A nanobody against the Gloeobacter protein Gsl1937

The binder, a nanobody of 122 residues, covered a largely helical surface of Gsl1937 from Gloeobacter, where aromatic and acidic side chains lay beside a loop near the N-terminus. All structures and changes in binding described here were predicted by computation, and none was measured.

Target sequence: MTDIPVSQSAIAEWMKAYIGDFLNVDAQQVDVQTDFERFGLDSAIVVSLISELEEWLELELSPALLFEYPTIDSMAEHLYHQKRQAALTQPVQP

Starting binder: QVQLQESGGGLVQAGGSLRLSCAASGNLSGVVRMGWYRQAPGKEREFVASISRFGNTNYADSVKGRFTISRDNAKNTVYLQMNSLKPEDTAVYYCAVEKFEIYDDGGLTTYWGQGTQVTVSS

Predicted complex (target, then binder):
Amino acid sequence: MTDIPVSQSAIAEWMKAYIGDFLNVDAQQVDVQTDFERFGLDSAIVVSLISELEEWLELELSPALLFEYPTIDSMAEHLYHQKRQAALTQPVQP
Amino acid sequence: QVQLQESGGGLVQAGGSLRLSCAASGNLSGVVRMGWYRQAPGKEREFVASISRFGNTNYADSVKGRFTISRDNAKNTVYLQMNSLKPEDTAVYYCAVEKFEIYDDGGLTTYWGQGTQVTVSS
Repeated sequence: MTDIPVSQSAIAEWMKAYIGDFLNVDAQQVDVQTDFERFGLDSAIVVSLISELEEWLELELSPALLFEYPTIDSMAEHLYHQKRQAALTQPVQP
Repeated sequence: QVQLQESGGGLVQAGGSLRLSCAASGNLSGVVRMGWYRQAPGKEREFVASISRFGNTNYADSVKGRFTISRDNAKNTVYLQMNSLKPEDTAVYYCAVEKFEIYDDGGLTTYWGQGTQVTVSS
């Protein structure tokens, strides 16, 4: 019915833009294979990042995901599959 | 989608000041940046200023030191304070929002307001 899900690459690009804005660098300079801990994100920024992903993707997410999926690449893959699974089990509200 | 409403334009003498506002509404999830562009008659639309979610600002060289962009996140509103206005600042000023969509082609999309006229008389 709708044009969902968002692509894995679009999720990765969103995260590069977020972290790039946090670090005040071009998103293209953000390496998707760098562990999140190397970007110097404090706990408030981690919570904010997850909250904005929840709002954008319309999912329920935990900050613990950054430990389970410690890179943009792995997180984007996980979120893509989580979004796809949610679409299959929760029909679109008109 | 995103709706943008600009206000604050008008006629002002050279050396004067104006403050533009842009209120954003609709689905604002995925927004990464808000900003201002302008277009003078017969010219291409040009970048003026932008502000990121973390407050990082960027300005065109022609307005640095005279214009200040700011935002009120609670109201989803961005402002452009324009001081020391010059006749060459005369243009239609457009609010812009850059946002990621959640569709499968999910790229960055720019939404535009309808614009507000700023006229600086010499």

Residues are numbered sequentially along each chain, not by an antibody scheme. At the start, the binder's CDR1 loop touched target E55, CDR2 lay against target Y18, D21, F22, N24 and E52, and CDR3 reached from target W14 and W56 to the N-terminal loop. Each round applied one or more swaps to the best design so far and was compared with it.

Round 1 combined F54L in CDR2 with G106P in CDR3 and gave a worse predicted binder. F54 had rested against target Y18, D21 and F22. Leucine gained a backbone hydrogen bond to D21 but lost Y18, while proline gave up the glycine's faint contact with target V6 and A10. The missing ring or a stiffer CDR3 could have been responsible. Neither swap was kept.

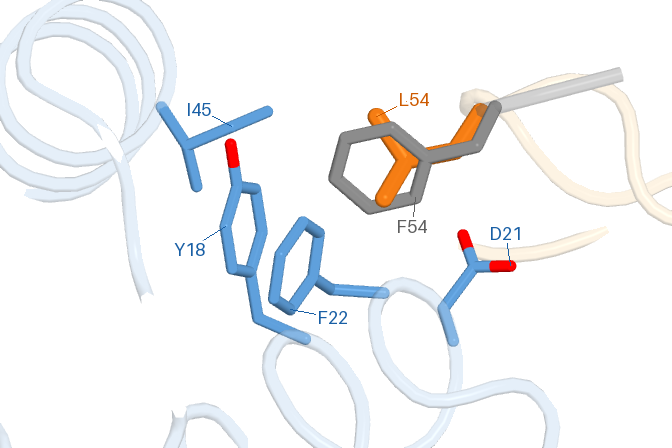
F54L, with the old side chain in gray, the new one in orange, and target Y18, D21, F22 and I45 in blue. Each close-up shows one of several predicted models, with close polar atoms joined by dashes; the text counts only contacts that most of the models share.

With F100L in place in round 2, the binder was predicted to underperform the starting design. This CDR3 phenylalanine had touched target E13, W14, A17 and W56, and its backbone had hydrogen-bonded to W56. Leucine retained only E13 and W14, suggesting that a broad ring was needed to span the two tryptophans. F100 stayed.

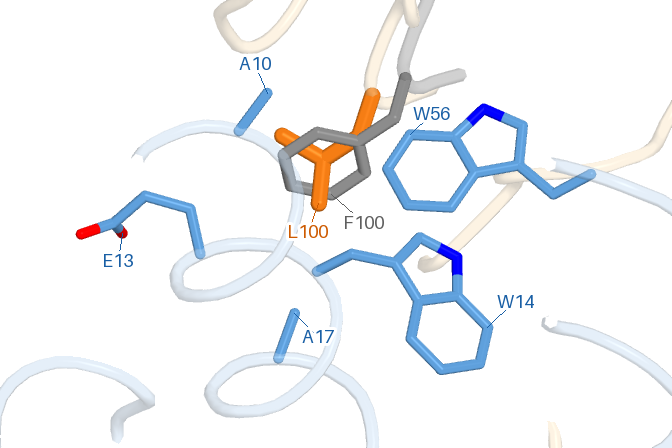
F100L beside target A10, E13, W14, A17 and W56.

Predicted affinity for G30T with F54Y, in round 3, was severely compromised. G30 in CDR1 had only grazed target W14 and W56, while F54 had occupied the patch around target F22. The variant could not be placed reliably on the target, so its contacts could not assign blame to either swap. Both were discarded.

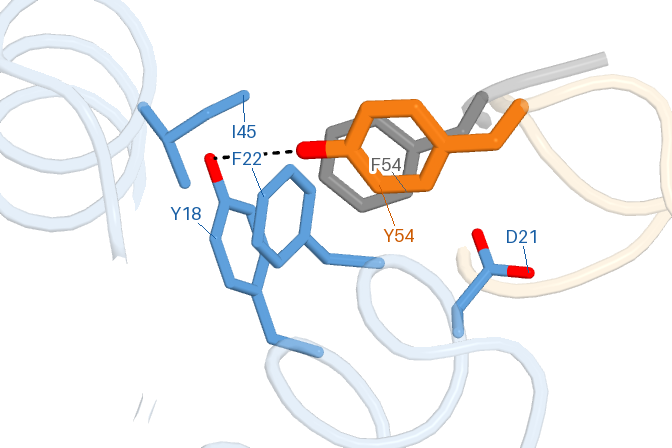
F54Y near target Y18, D21, F22 and I45.

For S29G in round 4, the computed binding verdict was favorable. The CDR1 serine had leaned on target E55, whereas glycine just brushed W56. In CDR3, I102 moved its backbone hydrogen bond from target V6 to S7 and gained contact with L57, Y103 reached target I4, and F100 lost A17. A smaller, more flexible residue may have let the binder settle differently. This became the best design so far.

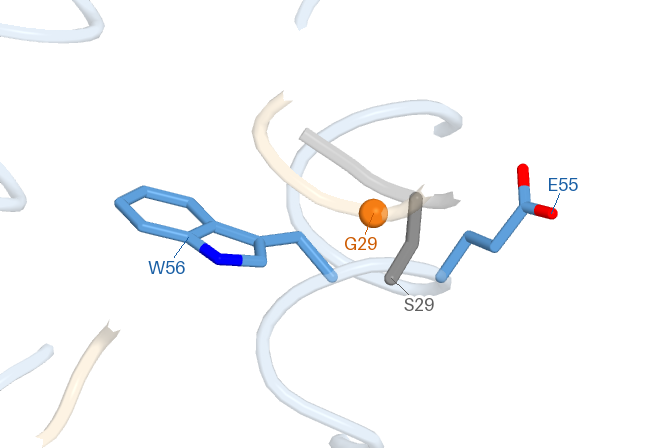
S29G beside target E55 and W56.

In round 5, the variant with F100Y and Y103M was predicted to perform better than the best design so far. Tyrosine at 100 preserved the ring's contacts and the backbone bond to target W56, and added A10. Methionine at 103 lay against target P5 and V6 instead of I4 and V6, and binder F54 picked up target I45. This round alone could not divide the credit, and both swaps were carried forward.

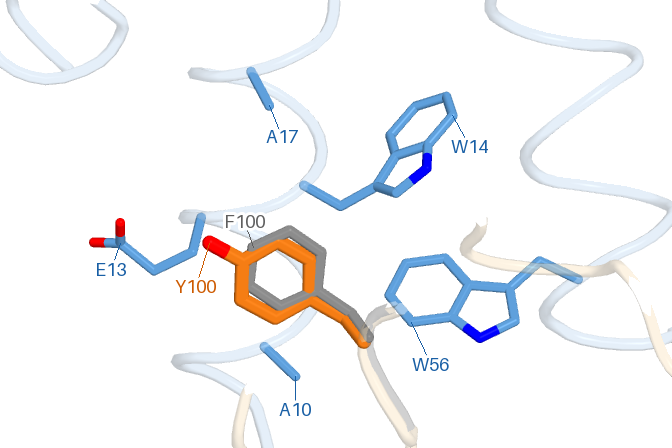
F100Y among target A10, E13, W14, A17 and W56.

When G30D was made in round 6, predicted affinity fell sharply. Glycine had sat lightly against target W14 and W56, and aspartate left no dependable model of the complex. A charged side chain may have been hard to accommodate by those rings, or the loop may have needed a backbone shape that favors glycine. G30 was retained.

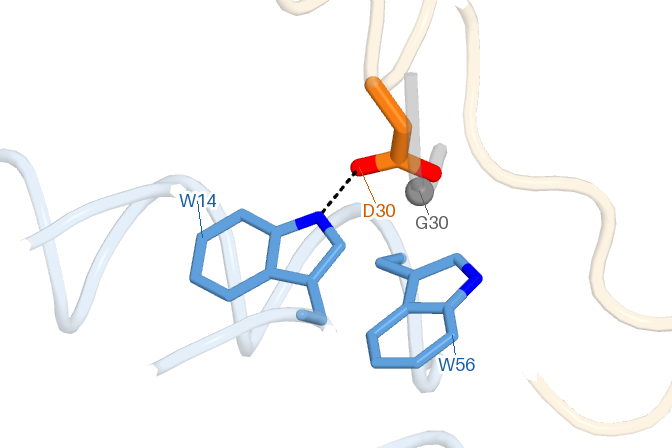
G30D near target W14 and W56.

Round 7 paired G29R with Y100L and produced a far worse predicted binder. The swaps put a long, charged side chain where glycine had skimmed target W56 and removed the ring beside target W14 and W56. No trustworthy binding arrangement emerged. Leucine at 100 had already done poorly alone, but the arginine's share was unknown. The pair was dropped.

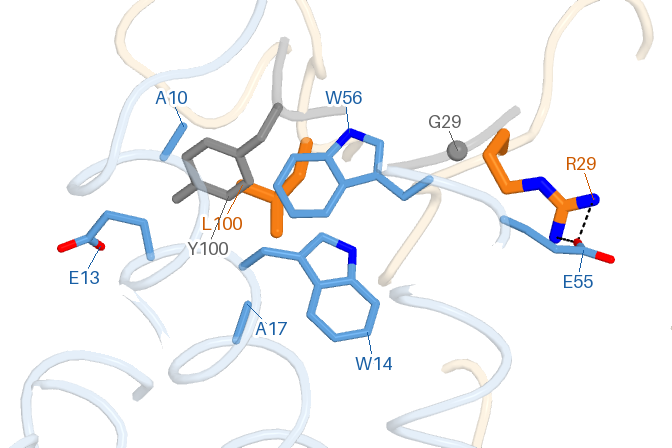
Y100L and G29R with target A10, E13, W14, A17, E55 and W56.

Carrying V31L, R53E and F54H in round 8, the binder was expected to fall far short of the best design so far. In CDR2, R53 had formed a salt bridge with target E52, and glutamate now placed like charges together. H54 hydrogen-bonded to target D21 but lost I45, while L31 gained a backbone bond to target W14. Binder S52 and N56 also gained bonds to D21, but R33 lost its salt bridge there and Y100 its bond to target W56. Repulsion plausibly contributed, though no swap was isolated and none was kept.

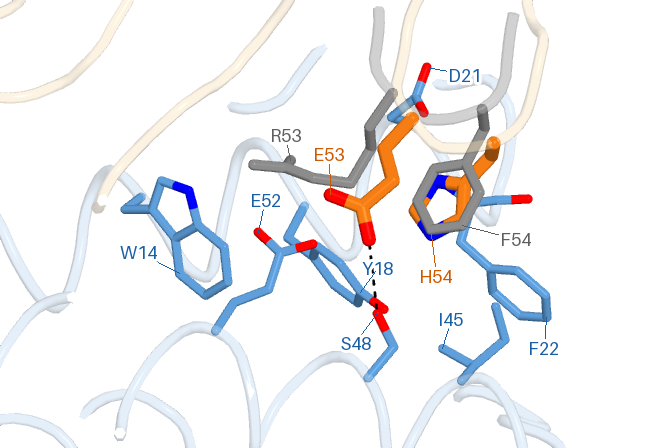
F54H and R53E with target W14, Y18, D21, F22, I45, S48 and E52.

Predicted affinity for D105S, in round 9, was essentially unaltered. Aspartate and serine both made only glancing contact with target S7, so the charge at this edge of CDR3 appeared to matter little. The best design so far remained as it was.

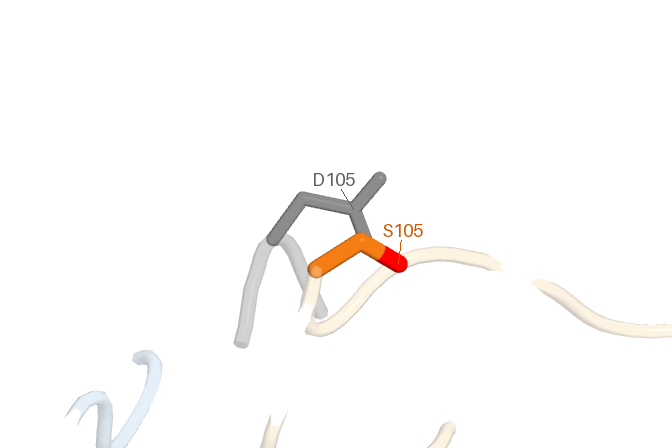
D105S, with no target residue close enough to be drawn.

For R53W with G106W in round 10, the modelled verdict was unfavorable. W53 still lay against target Y18 and E52 but could not form the salt bridge, and W106 found no lasting partner. Binder residues 52, 53, 54 and 56 gained hydrogen bonds to target D21, while R33 lost its salt bridge to it and Y100 lost target A10. Either bulky ring might have offset the new bonds, and both were rejected.

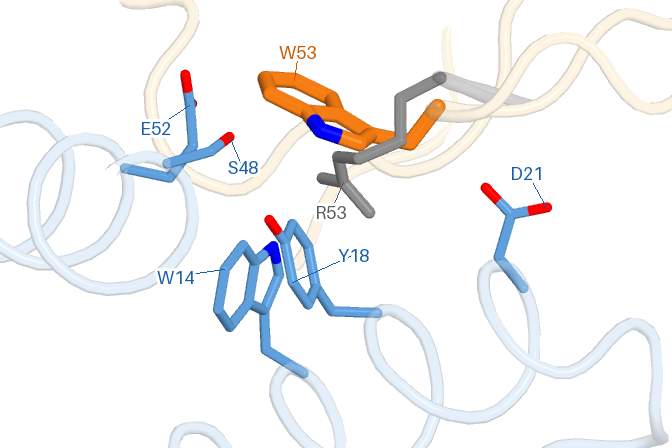
R53W with target W14, Y18, D21, S48 and E52.

The round 11 variant, N56L with D104M, performed worse in the prediction than the best design so far. N56 in CDR2 had hydrogen-bonded to the backbone of target D21, whereas leucine merely rested against D21 and N24. D104 in CDR3 had made a backbone-to-backbone bond with target P5, whereas methionine only grazed S7. Either lost bond could explain the decline, and the original residues stayed.

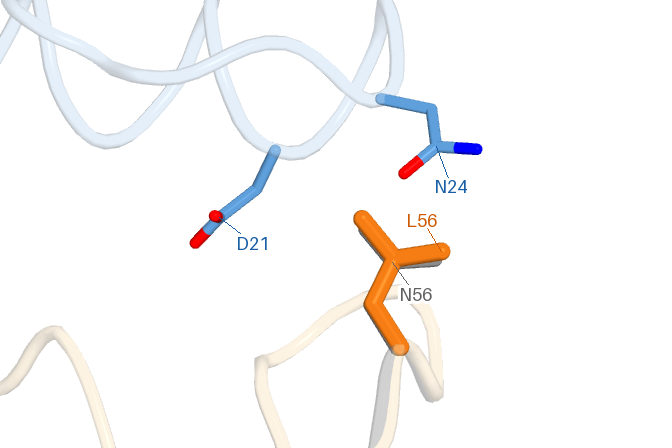
N56L beside target D21 and N24.

When G30S was introduced in round 12, computed affinity dropped steeply. Serine brushed target E52 as well as W14 and W56, and the binder shifted on the target. I102 gained target P5, but V32 lost target A17 and Y100 lost A10 and E13. Since even a small, neutral side chain fared badly, charge alone was unlikely to explain G30D. Limited room or a need for glycine's backbone freedom fitted all the swaps here, and glycine remained.

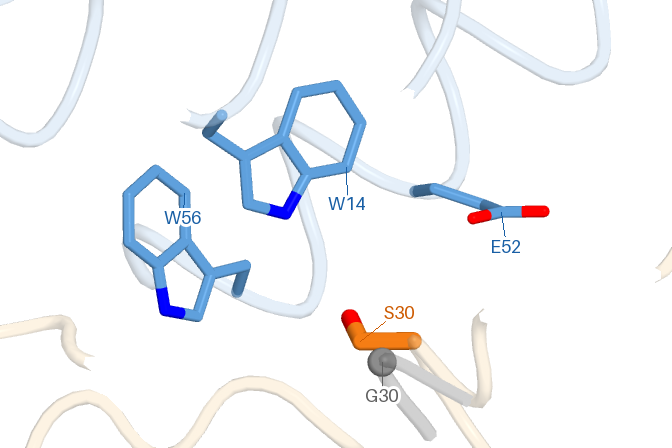
G30S near target W14, E52 and W56, with the old binder laid onto the new pose.

Round 13 brought together R53G, N58K and D105S and gave a better predicted binder. Glycine surrendered the arginine's contact with target Y18 and its salt bridge to E52, but hydrogen-bonded through its backbone to D21. Binder S52, F54 and N56 also gained bonds to D21, while R33 lost its salt bridge there and V32 lost target A17. Neither K58 nor S105 held a persistent contact. Similar bonds had formed with W53, so glycine may have offered them without the burden of bulk, although the other swaps could have contributed. All three were carried forward.

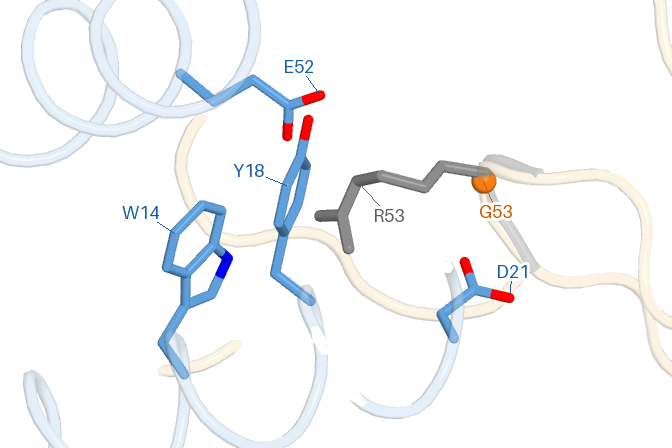
R53G with target W14, Y18, D21 and E52.

With V32I and Y100R in round 14, the binder was predicted to lag far behind the best design so far. I32 made fuller contact with target A17 than valine had. R100 kept target E13 and W14 but, like leucine earlier, lost both the contact and the backbone bond with W56. Binder N56 also lost target N24. The missing ring seemed the likelier cause, although the swaps were not separated. Neither was adopted.

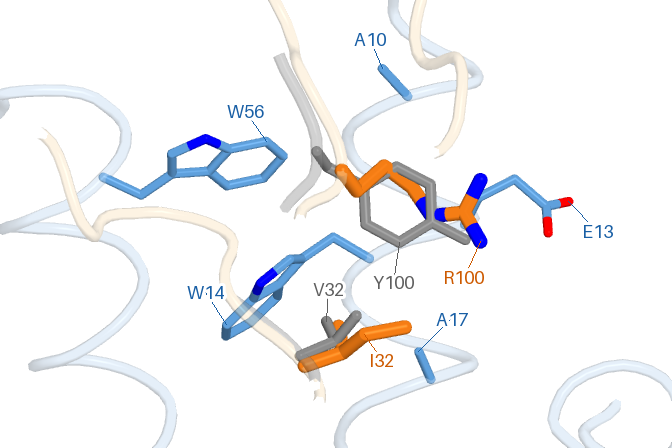
Y100R and V32I with target A10, E13, W14, A17 and W56.

Expected affinity for M103Y, in round 15, was about unchanged. The restored tyrosine touched target P5 as well as V6, while binder D104 lost its backbone bond to P5, perhaps an even trade. This hinted that F100Y had supplied the gain in round 5, though the surrounding sequence had since changed. M103 was kept.

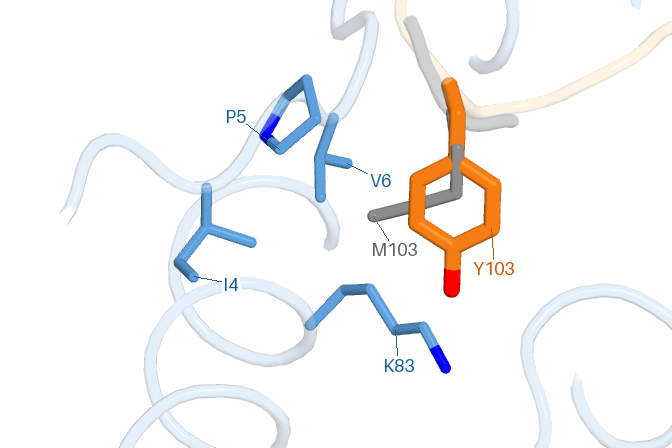
M103Y beside target I4, P5, V6 and K83.

For G53R with M103Y in round 16, the predicted verdict was unfavorable. Arginine regained the salt bridge to target E52 and touched W14 and Y18, but lacked the glycine's backbone bond to D21. Y103 hydrogen-bonded to target K83, while binder N56 lost target N24 and D104 lost its bond to P5. Because M103Y alone had been neutral, the decline pointed to arginine, despite its salt bridge, and supported a role for R53G in round 13. Both swaps were set aside.

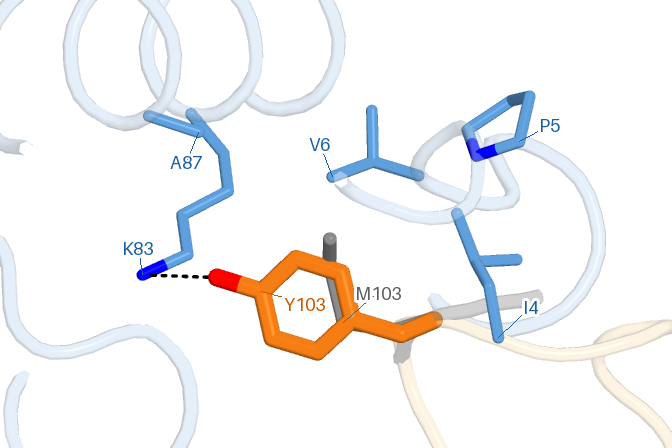
M103Y with target I4, P5, V6, K83 and A87.

In round 17, the I102V variant was computed to perform on par with the best design so far. The shorter CDR3 side chain lost target V6 but kept I11, W56 and L57, along with the backbone bond to S7. Valine apparently filled enough of this hydrophobic patch. I102 remained in place.

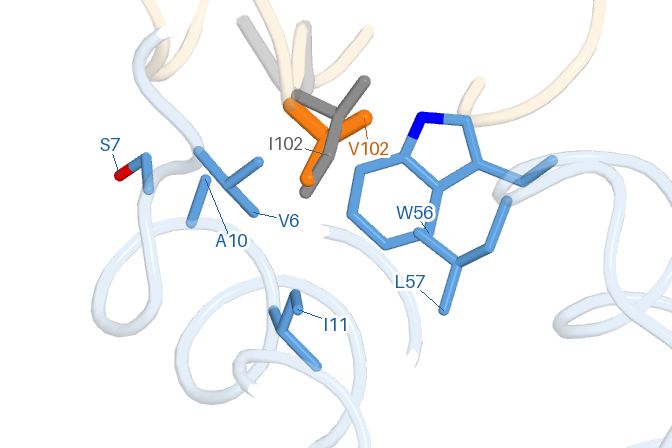
I102V among target V6, S7, A10, I11, W56 and L57.

When N56Y and Y100P were made in round 18, predicted affinity plunged. The swaps removed the asparagine that hydrogen-bonded to target D21 and the ring that lay against target W14 and W56. Proline also lacks a backbone NH and restricts loop shape. No credible complex was obtained, leaving the individual effects unresolved, and both swaps were discarded.

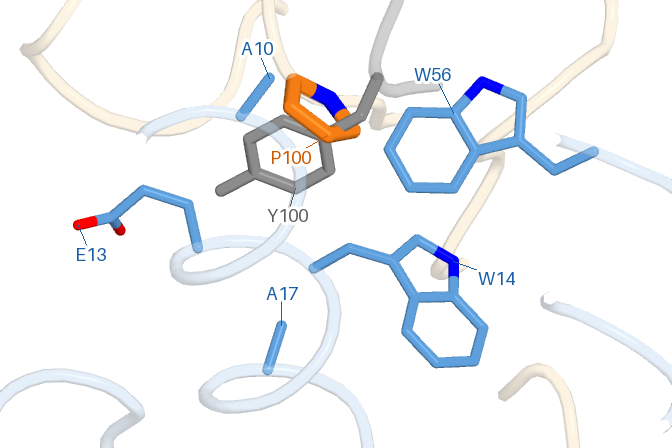
Y100P near target A10, E13, W14, A17 and W56.

The best design overall came from round 13 and carried S29G, R53G, N58K, F100Y, Y103M and D105S. It was predicted to bind far better than the starting design, and its interface was modelled with confidence.

Final binder: QVQLQESGGGLVQAGGSLRLSCAASGNLGGVVRMGWYRQAPGKEREFVASISGFGNTKYADSVKGRFTISRDNAKNTVYLQMNSLKPEDTAVYYCAVEKYEIMDSGGLTTYWGQGTQVTVSS

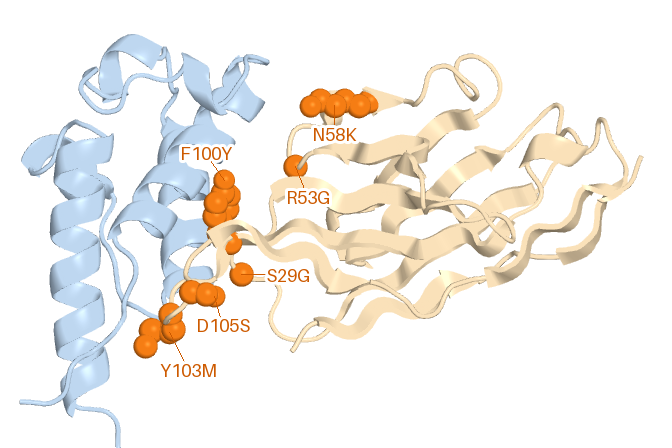
The whole final complex, with the target in pale blue, the binder in pale orange, and side chains that differ from the start as orange spheres.

The predictions favored a binder anchored by CDR2 and CDR3. In CDR2, they favored hydrogen bonds to target D21 from the small polar S52 and N56 and from the backbone of G53 and F54, with the F54 ring against target Y18, F22 and I45. Glycine appeared preferable to arginine at 53, even at the cost of a salt bridge. In CDR3, they favored an aromatic residue at 100, probably best as tyrosine, lying against target E13, W14 and W56 with a backbone bond to W56. Isoleucine or valine at 102 suited target I11, W56 and L57, while the backbone of binder residues 102 and 104 paired with target S7 and P5. Position 103 accepted methionine or tyrosine, and 105 aspartate or serine.

In CDR1, the predictions favored glycine at 29 and especially at 30. They argued most directly against adding a side chain at 30 or losing the ring at 100. On weaker evidence from combined swaps, they also discouraged an acidic or bulky residue at 53, replacing F54 or G106, and exchanging N56 or D104 for hydrophobic residues.